Designing a nanobody against a CENP-V/GFA domain-containing protein

The target is a CENP-V/GFA domain-containing protein, possibly just one domain of it: MATAHYHGSCQCGSVSFEVDADLDHTVICNCSRCKRLGSTLAFAPREKFTLLSGEDKLSEYLFNKHKIHHFFCSTCGIESFAYADGPDGTPMVAVNANCLDGVDPRALKSQAFDGAAA

The starting nanobody (both chains are numbered sequentially): QVQLVESGGGSVQAGGSLRLSCAASGSISSFYLIGWYRQAPGKQRELVAAILFGILKFYADFVKGRFTISRDNAKNTVYLQMNSLKPEDTAVYYCKAIRILDTGGDDEETYWGQGTQVTVSS

Co-folded model of the target and the binder:
Amino acid sequence: MATAHYHGSCQCGSVSFEVDADLDHTVICNCSRCKRLGSTLAFAPREKFTLLSGEDKLSEYLFNKHKIHHFFCSTCGIESFAYADGPDGTPMVAVNANCLDGVDPRALKSQAFDGAAA
Amino acid sequence: QVQLVESGGGSVQAGGSLRLSCAASGSISSFYLIGWYRQAPGKQRELVAAILFGILKFYADFVKGRFTISRDNAKNTVYLQMNSLKPEDTAVYYCKAIRILDTGGDDEETYWGQGTQVTVSS
């Protein structure tokens, strides 16, 4: 499946965004944060991501080495995206595909990744 | 402790092909990143290609479609197929792996191989 354009938001709608993403390559991770979030992750370059509203409603969560900037809505608590760098230093975004309009996450062929196997 | 052992390097004429292999001493299915970096004399080590989460492939711009990364989980091995080689590709090629430790979501353990020499003659 090719890259397509999507709109997404947190649950209450205060945080909204657009992204060009390839939903054929999504990830479900079982690490401690991801398993609690229940997120289905789609990745894109940051230049393909535009925050449309709700910057003042975002709370940032940083822990450990502060490499991943987790953003969640201060009103409804939903983490709809996170920022990180790719392996070549390219700014990247991980969007929660559960937050994308018109996407049924149960219909995605997501790759299970064992992030807790250490 | 995971060990990474590269093989498949050597000397080749410009335009030729080589296939690098990186064999891991344990399962590669849990690696956040497994891939290839290279270092030419006097230069910094740079990304060539990597697989993230087992499905997302990244390639450096200089690859321009000439190299292909792949993996075989049953053999705990990642491959770099290098075609249309240029003298500028001469470098030591290192296998790198990153395992995320489940201590808060971004703590990690990095492994490097010893490297394999690739020499491309004009």
């Amino acid at each position: 499946m090719a890259t397509a354009h999507y709109h997404g938001s947190c649950q209450c709608g205060s945080v909204s965004f657009e992204v060009d993403a390839d939903l054929d390559h999504t990830v479900i991770c079982n690490c401690s944060r991801c398993k609690r979030l229940g997120s289905t992750l789609a990745f894109a370059p940051r230049e393909k991501f535009t925050l449309l509203s709700g910057e003042d409603k975002l709370s940032e969560y940083l822990f450990n080495k502060h490499k991943i900037h987790h953003f969640f809505c201060s009103t409804c608590g939903i983490e709809s995206f996170a920022y990180a760098d790719g392996p070549d230093g390219t700014p990247m975004v991980a969007v929660n595909a559960n937050c994308l309009d018109g996407v049924d996450p149960r219909a995605l062929k997501s790759q299970a990744f064992d992030g807790a196997a250490a | 402790q995971v060990q990474l052992v590269e093989s498949g390097g050597g000397s080749v004429q410009a335009g030729g092909s080589l296939r690098l292999s990186c064999a891991a001493s344990g399962s590669i299915s849990s690696f956040y990143l497994i891939g290839w970096y290279r270092q030419a004399p006097g230069k910094q080590r740079e990304l060539v290609a990597a697989i993230l989460f087992g499905i997302l492939k990244f390639y450096a711009d200089f690859v321009k479609g000439r190299f292909t990364i792949s993996r075989d989980n049953a053999k705990n091995t990642v491959y770099l197929q290098m075609n249309s080689l240029k003298p500028e590709d001469t470098a030591v090629y290192y296998c790198k792996a990153i395992r995320i430790l489940d201590t808060g979501g971004d703590d990690e353990e990095t492994y490097w191989g010893q490297g394999t020499q690739v020499t491309v003659s004009s």

All structures and binding effects here are a model's predictions, presumably reasonable, and none has been measured.

Trial 1. What do the binder mutations F31L+L56A+R99I, spanning CDR1, CDR2 and CDR3, do to the starting design? Result: Computed binding goes down. Originally F31 grazes target F113, L56 rests against target F43, and R99 meets target A118. The variant cannot be placed reliably, and no single mutation can be blamed.

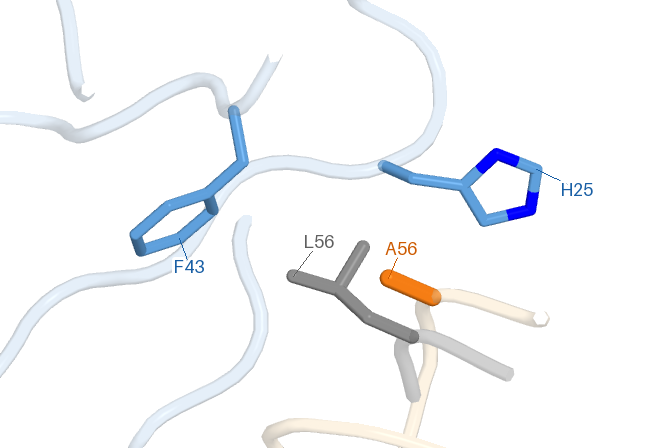
L56A near target H25 and F43, with the old side chain gray, the new one orange and target residues blue. Dashes in these pictures mark polar contacts in a single prediction; a bond that most other predictions lack is treated as absent in the text.

Trial 2. Does G105D in CDR3 make a difference? Result: Predicted affinity stays about level. The glycine skims target F63 and I68, and the aspartate skims target N64 and K65 without forming a salt bridge. The starting design remains the current lead.

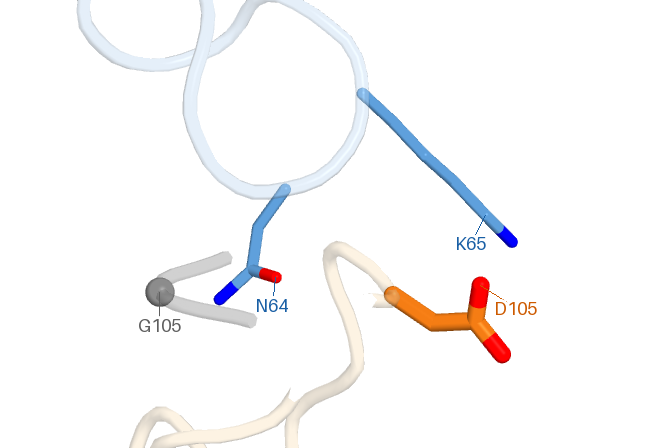
G105D with target N64 and K65, the old binder laid onto the new pose.

Trial 3. How does F58I in CDR2 fare together with D102S+T103L in CDR3? Result: The combination is computed to be strongly unfavorable. In the current lead, F58 lies against target P87 and M92, D102 hydrogen-bonds to target S32, and T103 brushes target N64. The variant has no dependable binding mode, so the cause stays unresolved.

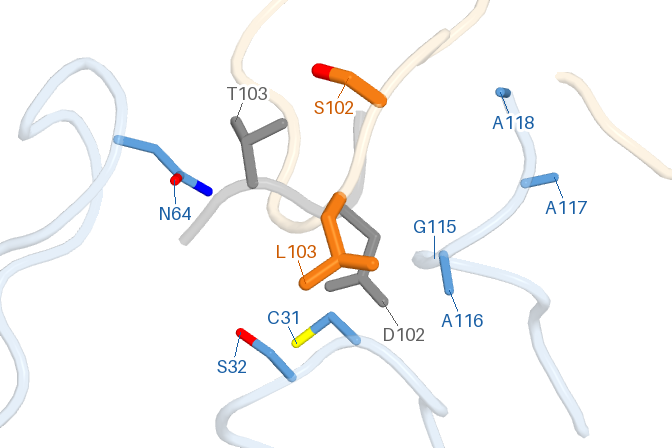
T103L and D102S near target C31, S32, N64 and G115 to A118.

Trial 4. What happens with I55G in CDR2? Result: Computed binding goes down sharply. I55 nestles against target H25, T26, V27 and Q111, and with glycine the model no longer settles on a placement. The isoleucine is probably a hydrophobic anchor, though glycine may also loosen the loop.

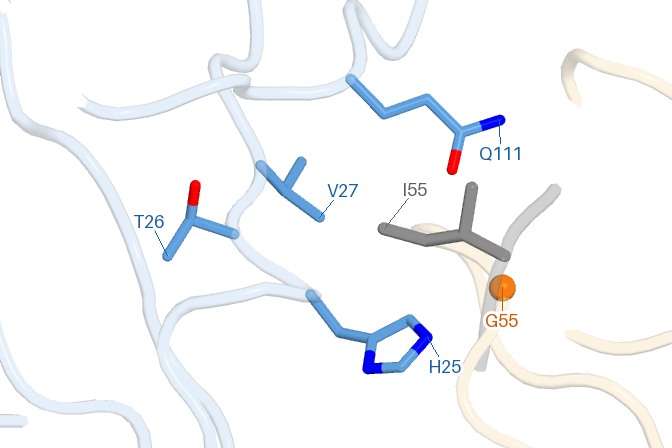
I55G with target H25, T26, V27 and Q111.

Trial 5. What about S30R in CDR1? Result: Predicted affinity hardly moves. The serine lightly touches target F113, D114 and A117, whereas arginine makes a salt bridge with D114 and a hydrogen bond to the target backbone at A116. These bonds may only repay the cost of desolvating and ordering a long, charged side chain. S30 stays.

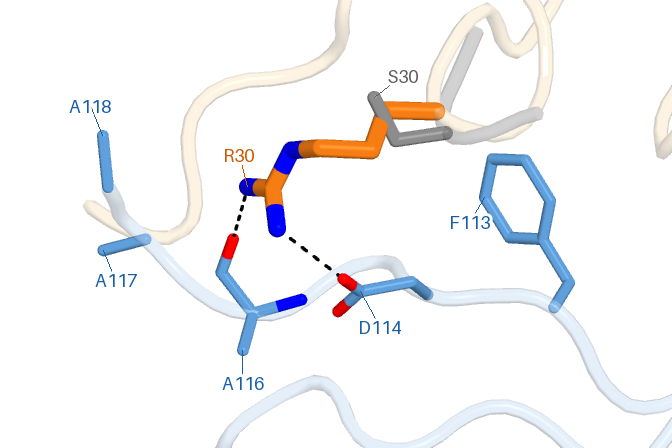
S30R with target F113, D114 and A116 to A118.

Trial 6. Where does L52K+F53Y+R99S, in CDR2 and CDR3, take the design? Result: Predicted affinity falls. In the current lead, L52 sits against target P87, F53 against target V27, F43 and F113, and R99 against target A118. Adding a charge and a hydroxyl beside largely nonpolar surfaces could be costly, but the variant's placement is too uncertain to tell.

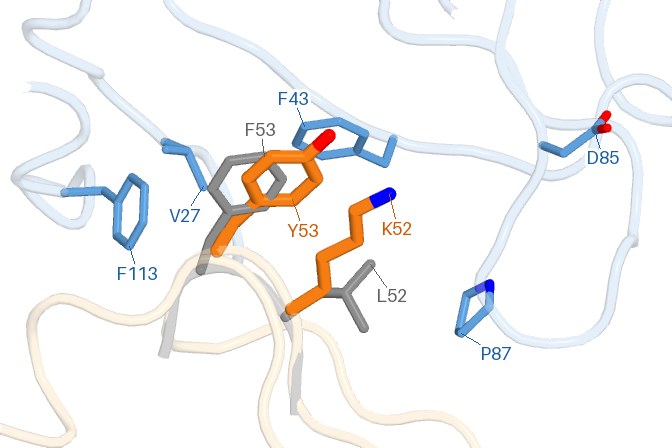
F53Y and L52K near target V27, F43, D85, P87 and F113, the variant laid onto the earlier design's pose.

Trial 7. Does D102A in CDR3 change anything? Result: Computed binding is essentially unchanged. The aspartate hydrogen-bonds to both the side chain and backbone of target S32, while alanine only grazes target S32 and A116. Those bonds seem to bring little net benefit, perhaps because water serves the same groups about as well. D102 is retained.

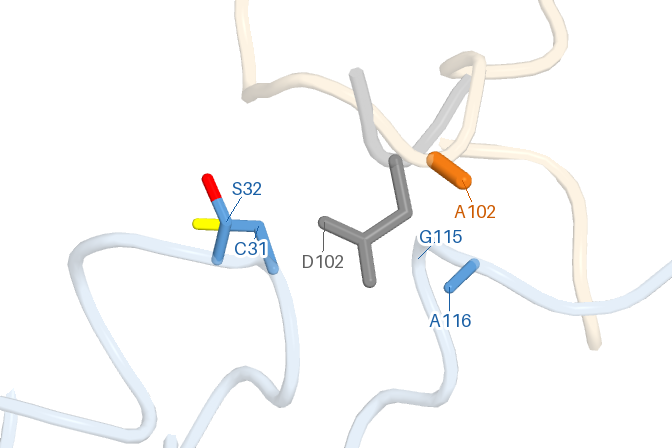
D102A with target C31, S32, G115 and A116.

Trial 8. What follows from L52Q in CDR2 with T103N+G104P in CDR3? Result: Computed binding goes up, and this variant becomes the current lead. Position 52 trades contact with target P87 for a hydrogen bond to the target backbone at D85. Position 103 moves its light touch from target N64 to F63, and P104 has no consistent contact where glycine skimmed F63.

The binder also shifts. Its S30 and L33 now meet target D114 and P87, its G54 backbone hydrogen-bonds to target Q111, and its F53 leaves target V27. The glutamine's bond, a loop stiffened by proline, or the new seating could each contribute, so the credit belongs to the set.

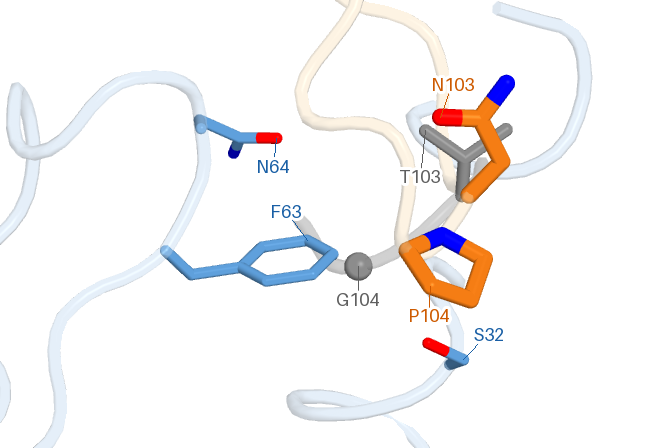
T103N and G104P near target S32, F63 and N64.

Trial 9. How does the design respond to I100L in CDR3? Result: Predicted affinity rises, and L100 is carried forward. Isoleucine contacts target N64, while leucine reaches K67 as well. Binder F53 gains contact with target I68, the L101 backbone hydrogen-bonds to target N64, and D102 meets target A116. The two side chains are isomers, so moving the branch away from the backbone plausibly lets the loop fit better.

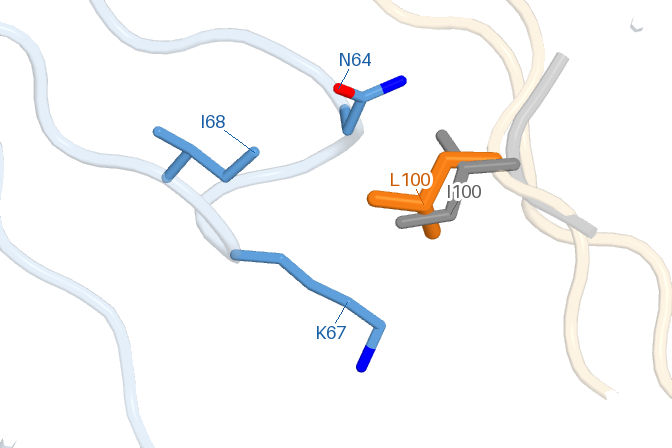
I100L with target N64, K67 and I68.

Trial 10. And L101G, next door in CDR3? Result: The mutation is computed to be roughly neutral. L101 leans on target A118 and bonds to target N64 through its backbone; glycine only brushes these residues and F63. New hydrogen bonds, from binder R71 to target Q111 and from the D102 backbone to target S32, may compensate. The current lead keeps L101.

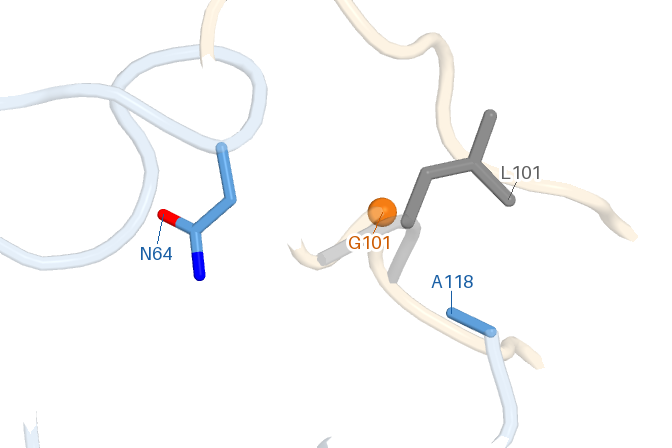
L101G with target N64 and A118.

Trial 11. What is the effect of L100W in CDR3? Result: Computed binding goes down. Tryptophan keeps the leucine's contact with target N64 but loses K67, and binder D102 comes away from target A116. Taken with the isoleucine comparison, this suggests that shape matters more here than hydrophobic bulk.

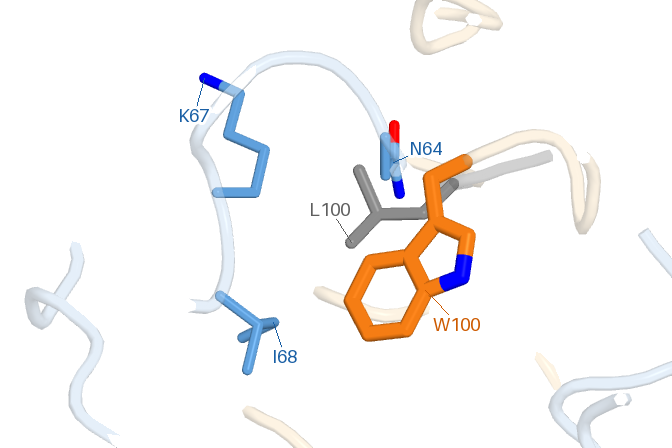
L100W with target N64, K67 and I68.

Trial 12. How does F53I in CDR2 turn out? Result: It is computed to be favorable and joins the current lead. Phenylalanine by now contacts target F43 and I68, whereas isoleucine settles against V27, F43 and F113, and binder I55 regains contact with target Q111. A compact aliphatic side chain probably suits this hydrophobic patch better than a ring does in the shifted pose.

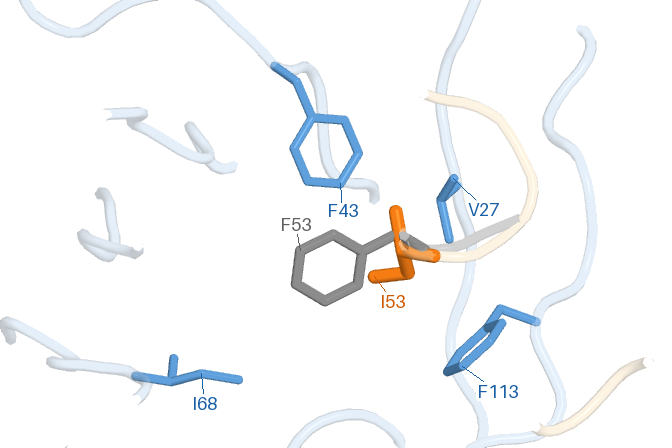
F53I with target V27, F43, I68 and F113.

Trial 13. Does F58Y in CDR2 matter? Result: Predicted affinity falls. Both rings lie along target G86, P87 and D88, so the contacts do not explain the drop. The added hydroxyl might lose water without finding a hydrogen-bond partner.

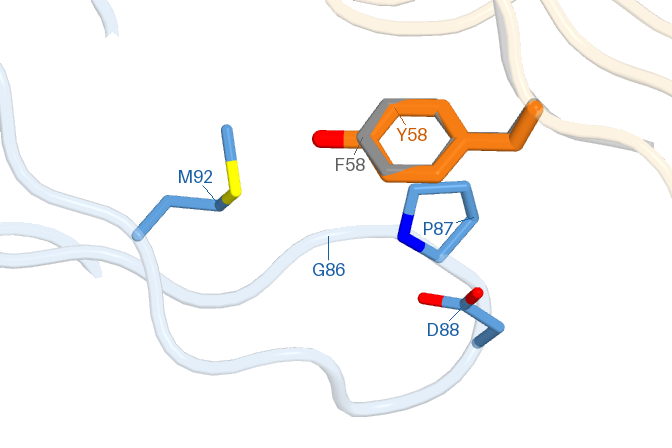
F58Y with target G86, P87, D88 and M92.

Trial 14. What does D102L in CDR3 do? Result: The mutation is computed to be unfavorable. Aspartate fits against target C31, S32 and A116, hydrogen-bonding to S32. Leucine contacts target C31, F63 and N64 and bonds to S32 through its backbone, while binder N103 also picks up bonds to S32. Since alanine is tolerated in the starting design, the likelier problem is a bulky nonpolar group rearranging the loop, rather than the missing charge.

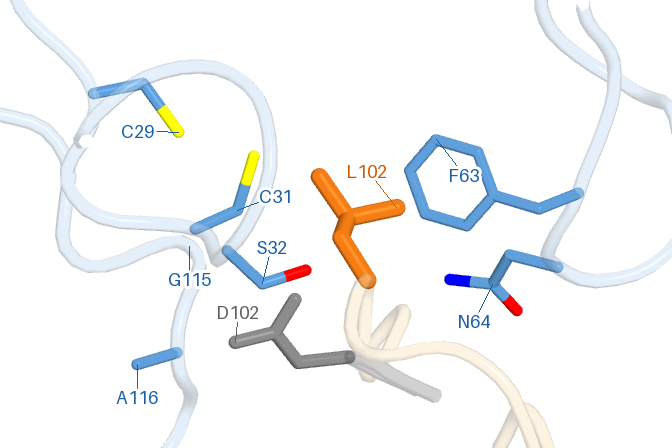
D102L with target C29, C31, S32, F63, N64, G115 and A116.

Trial 15. What comes of S29K+Q52K+D107W, one in each CDR? Result: Predicted affinity falls steeply. In the current lead, S29 shares a backbone-to-backbone hydrogen bond with target D114, Q52 bonds to the target backbone at D85, and D107 forms a salt bridge with target K65. The variant cannot be positioned with confidence. Lysine at 52 also features in the drop in trial 6, which makes it a suspect, though it is never tested alone.

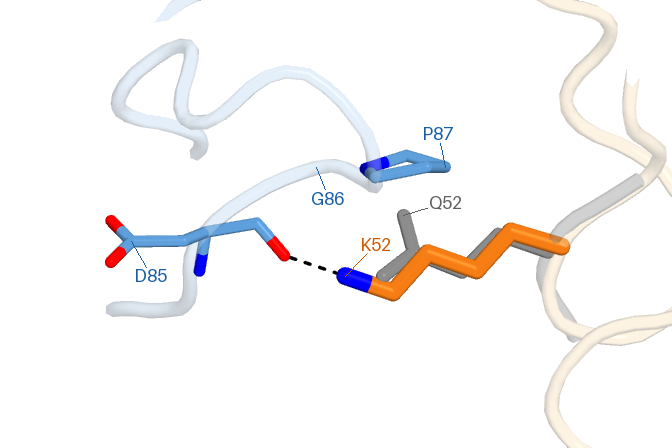
Q52K with target D85, G86 and P87.

Trial 16. How about D107N in CDR3? Result: Computed binding holds about steady. The salt bridge with target K65 disappears, and asparagine merely grazes target N64. The ion pair apparently contributes little, as is common for those exposed to water. D107 remains in the current lead.

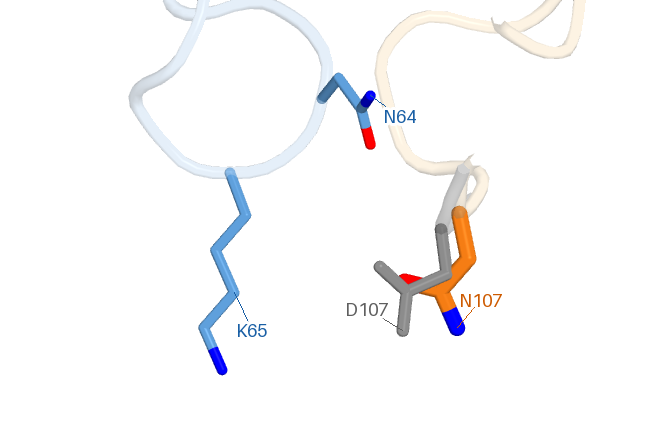
D107N with target N64 and K65.

Trial 17. What happens with Y32L in CDR1 plus L101S+D107Q in CDR3? Result: Computed binding goes down by a large margin. Y32 lightly touches target A84, D85 and F113, and leucine keeps only F113. S101 skims target F63, giving up the leucine's contact with A118 and backbone bond to N64. Q107 stays against target K65 without a salt bridge, and binder Q52 gains contact with target P87. Other substitutions at 101 and 107 are neutral on their own, so Y32L may be responsible, but these particular replacements or their combination could be too.

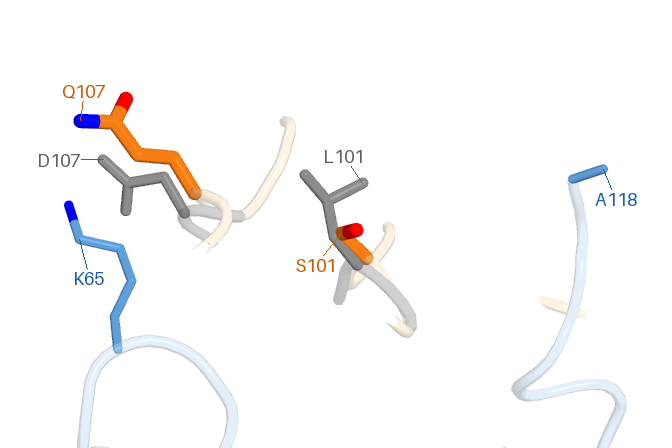
L101S and D107Q near target K65 and A118.

The best design overall comes from trial 12 and carries L52Q+F53I+I100L+T103N+G104P. Its predicted affinity is far above that of the start, and the modelled interface is moderately confident.

Its sequence is: QVQLVESGGGSVQAGGSLRLSCAASGSISSFYLIGWYRQAPGKQRELVAAIQIGILKFYADFVKGRFTISRDNAKNTVYLQMNSLKPEDTAVYYCKAIRLLDNPGDDEETYWGQGTQVTVSS

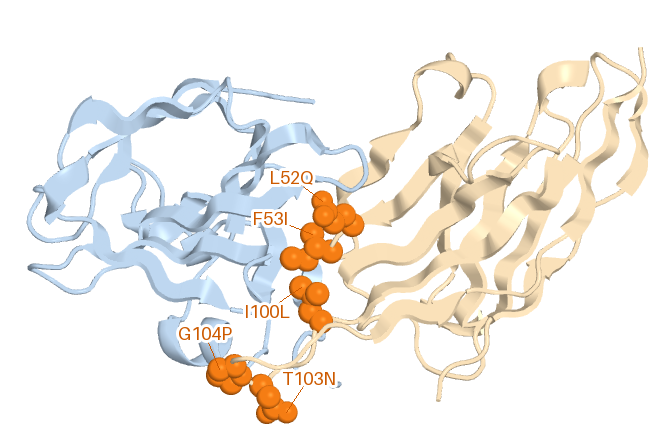
The whole final complex, with the target pale blue, the binder pale orange and side chains that differ from the start as orange spheres.

The predictions favor a hydrophobic CDR2 on the target strands around V27, F43 and F113. Isoleucine suits binder positions 53 and 55, with L56 alongside on F43. At the target's P87 loop, they favor phenylalanine over tyrosine at binder 58, accompanied by L33 and framework L47. Q52, which bonds to the target backbone at D85, is supported only as part of a set with N103 and P104.

In CDR3, the predictions favor leucine at 100 beside target N64, and aspartate or alanine at 102 beside target S32. Salt bridges appear to offer less: adding one to target D114 or removing one from target K65 barely changes computed binding, and the final design's bridge from E108 to target K67 is untested. The predictions argue against glycine at binder 55, tyrosine at 58, tryptophan at 100, leucine at 102 and, less certainly, lysine at 52. Above all, this target appears to want nonpolar side chains of the right size and shape.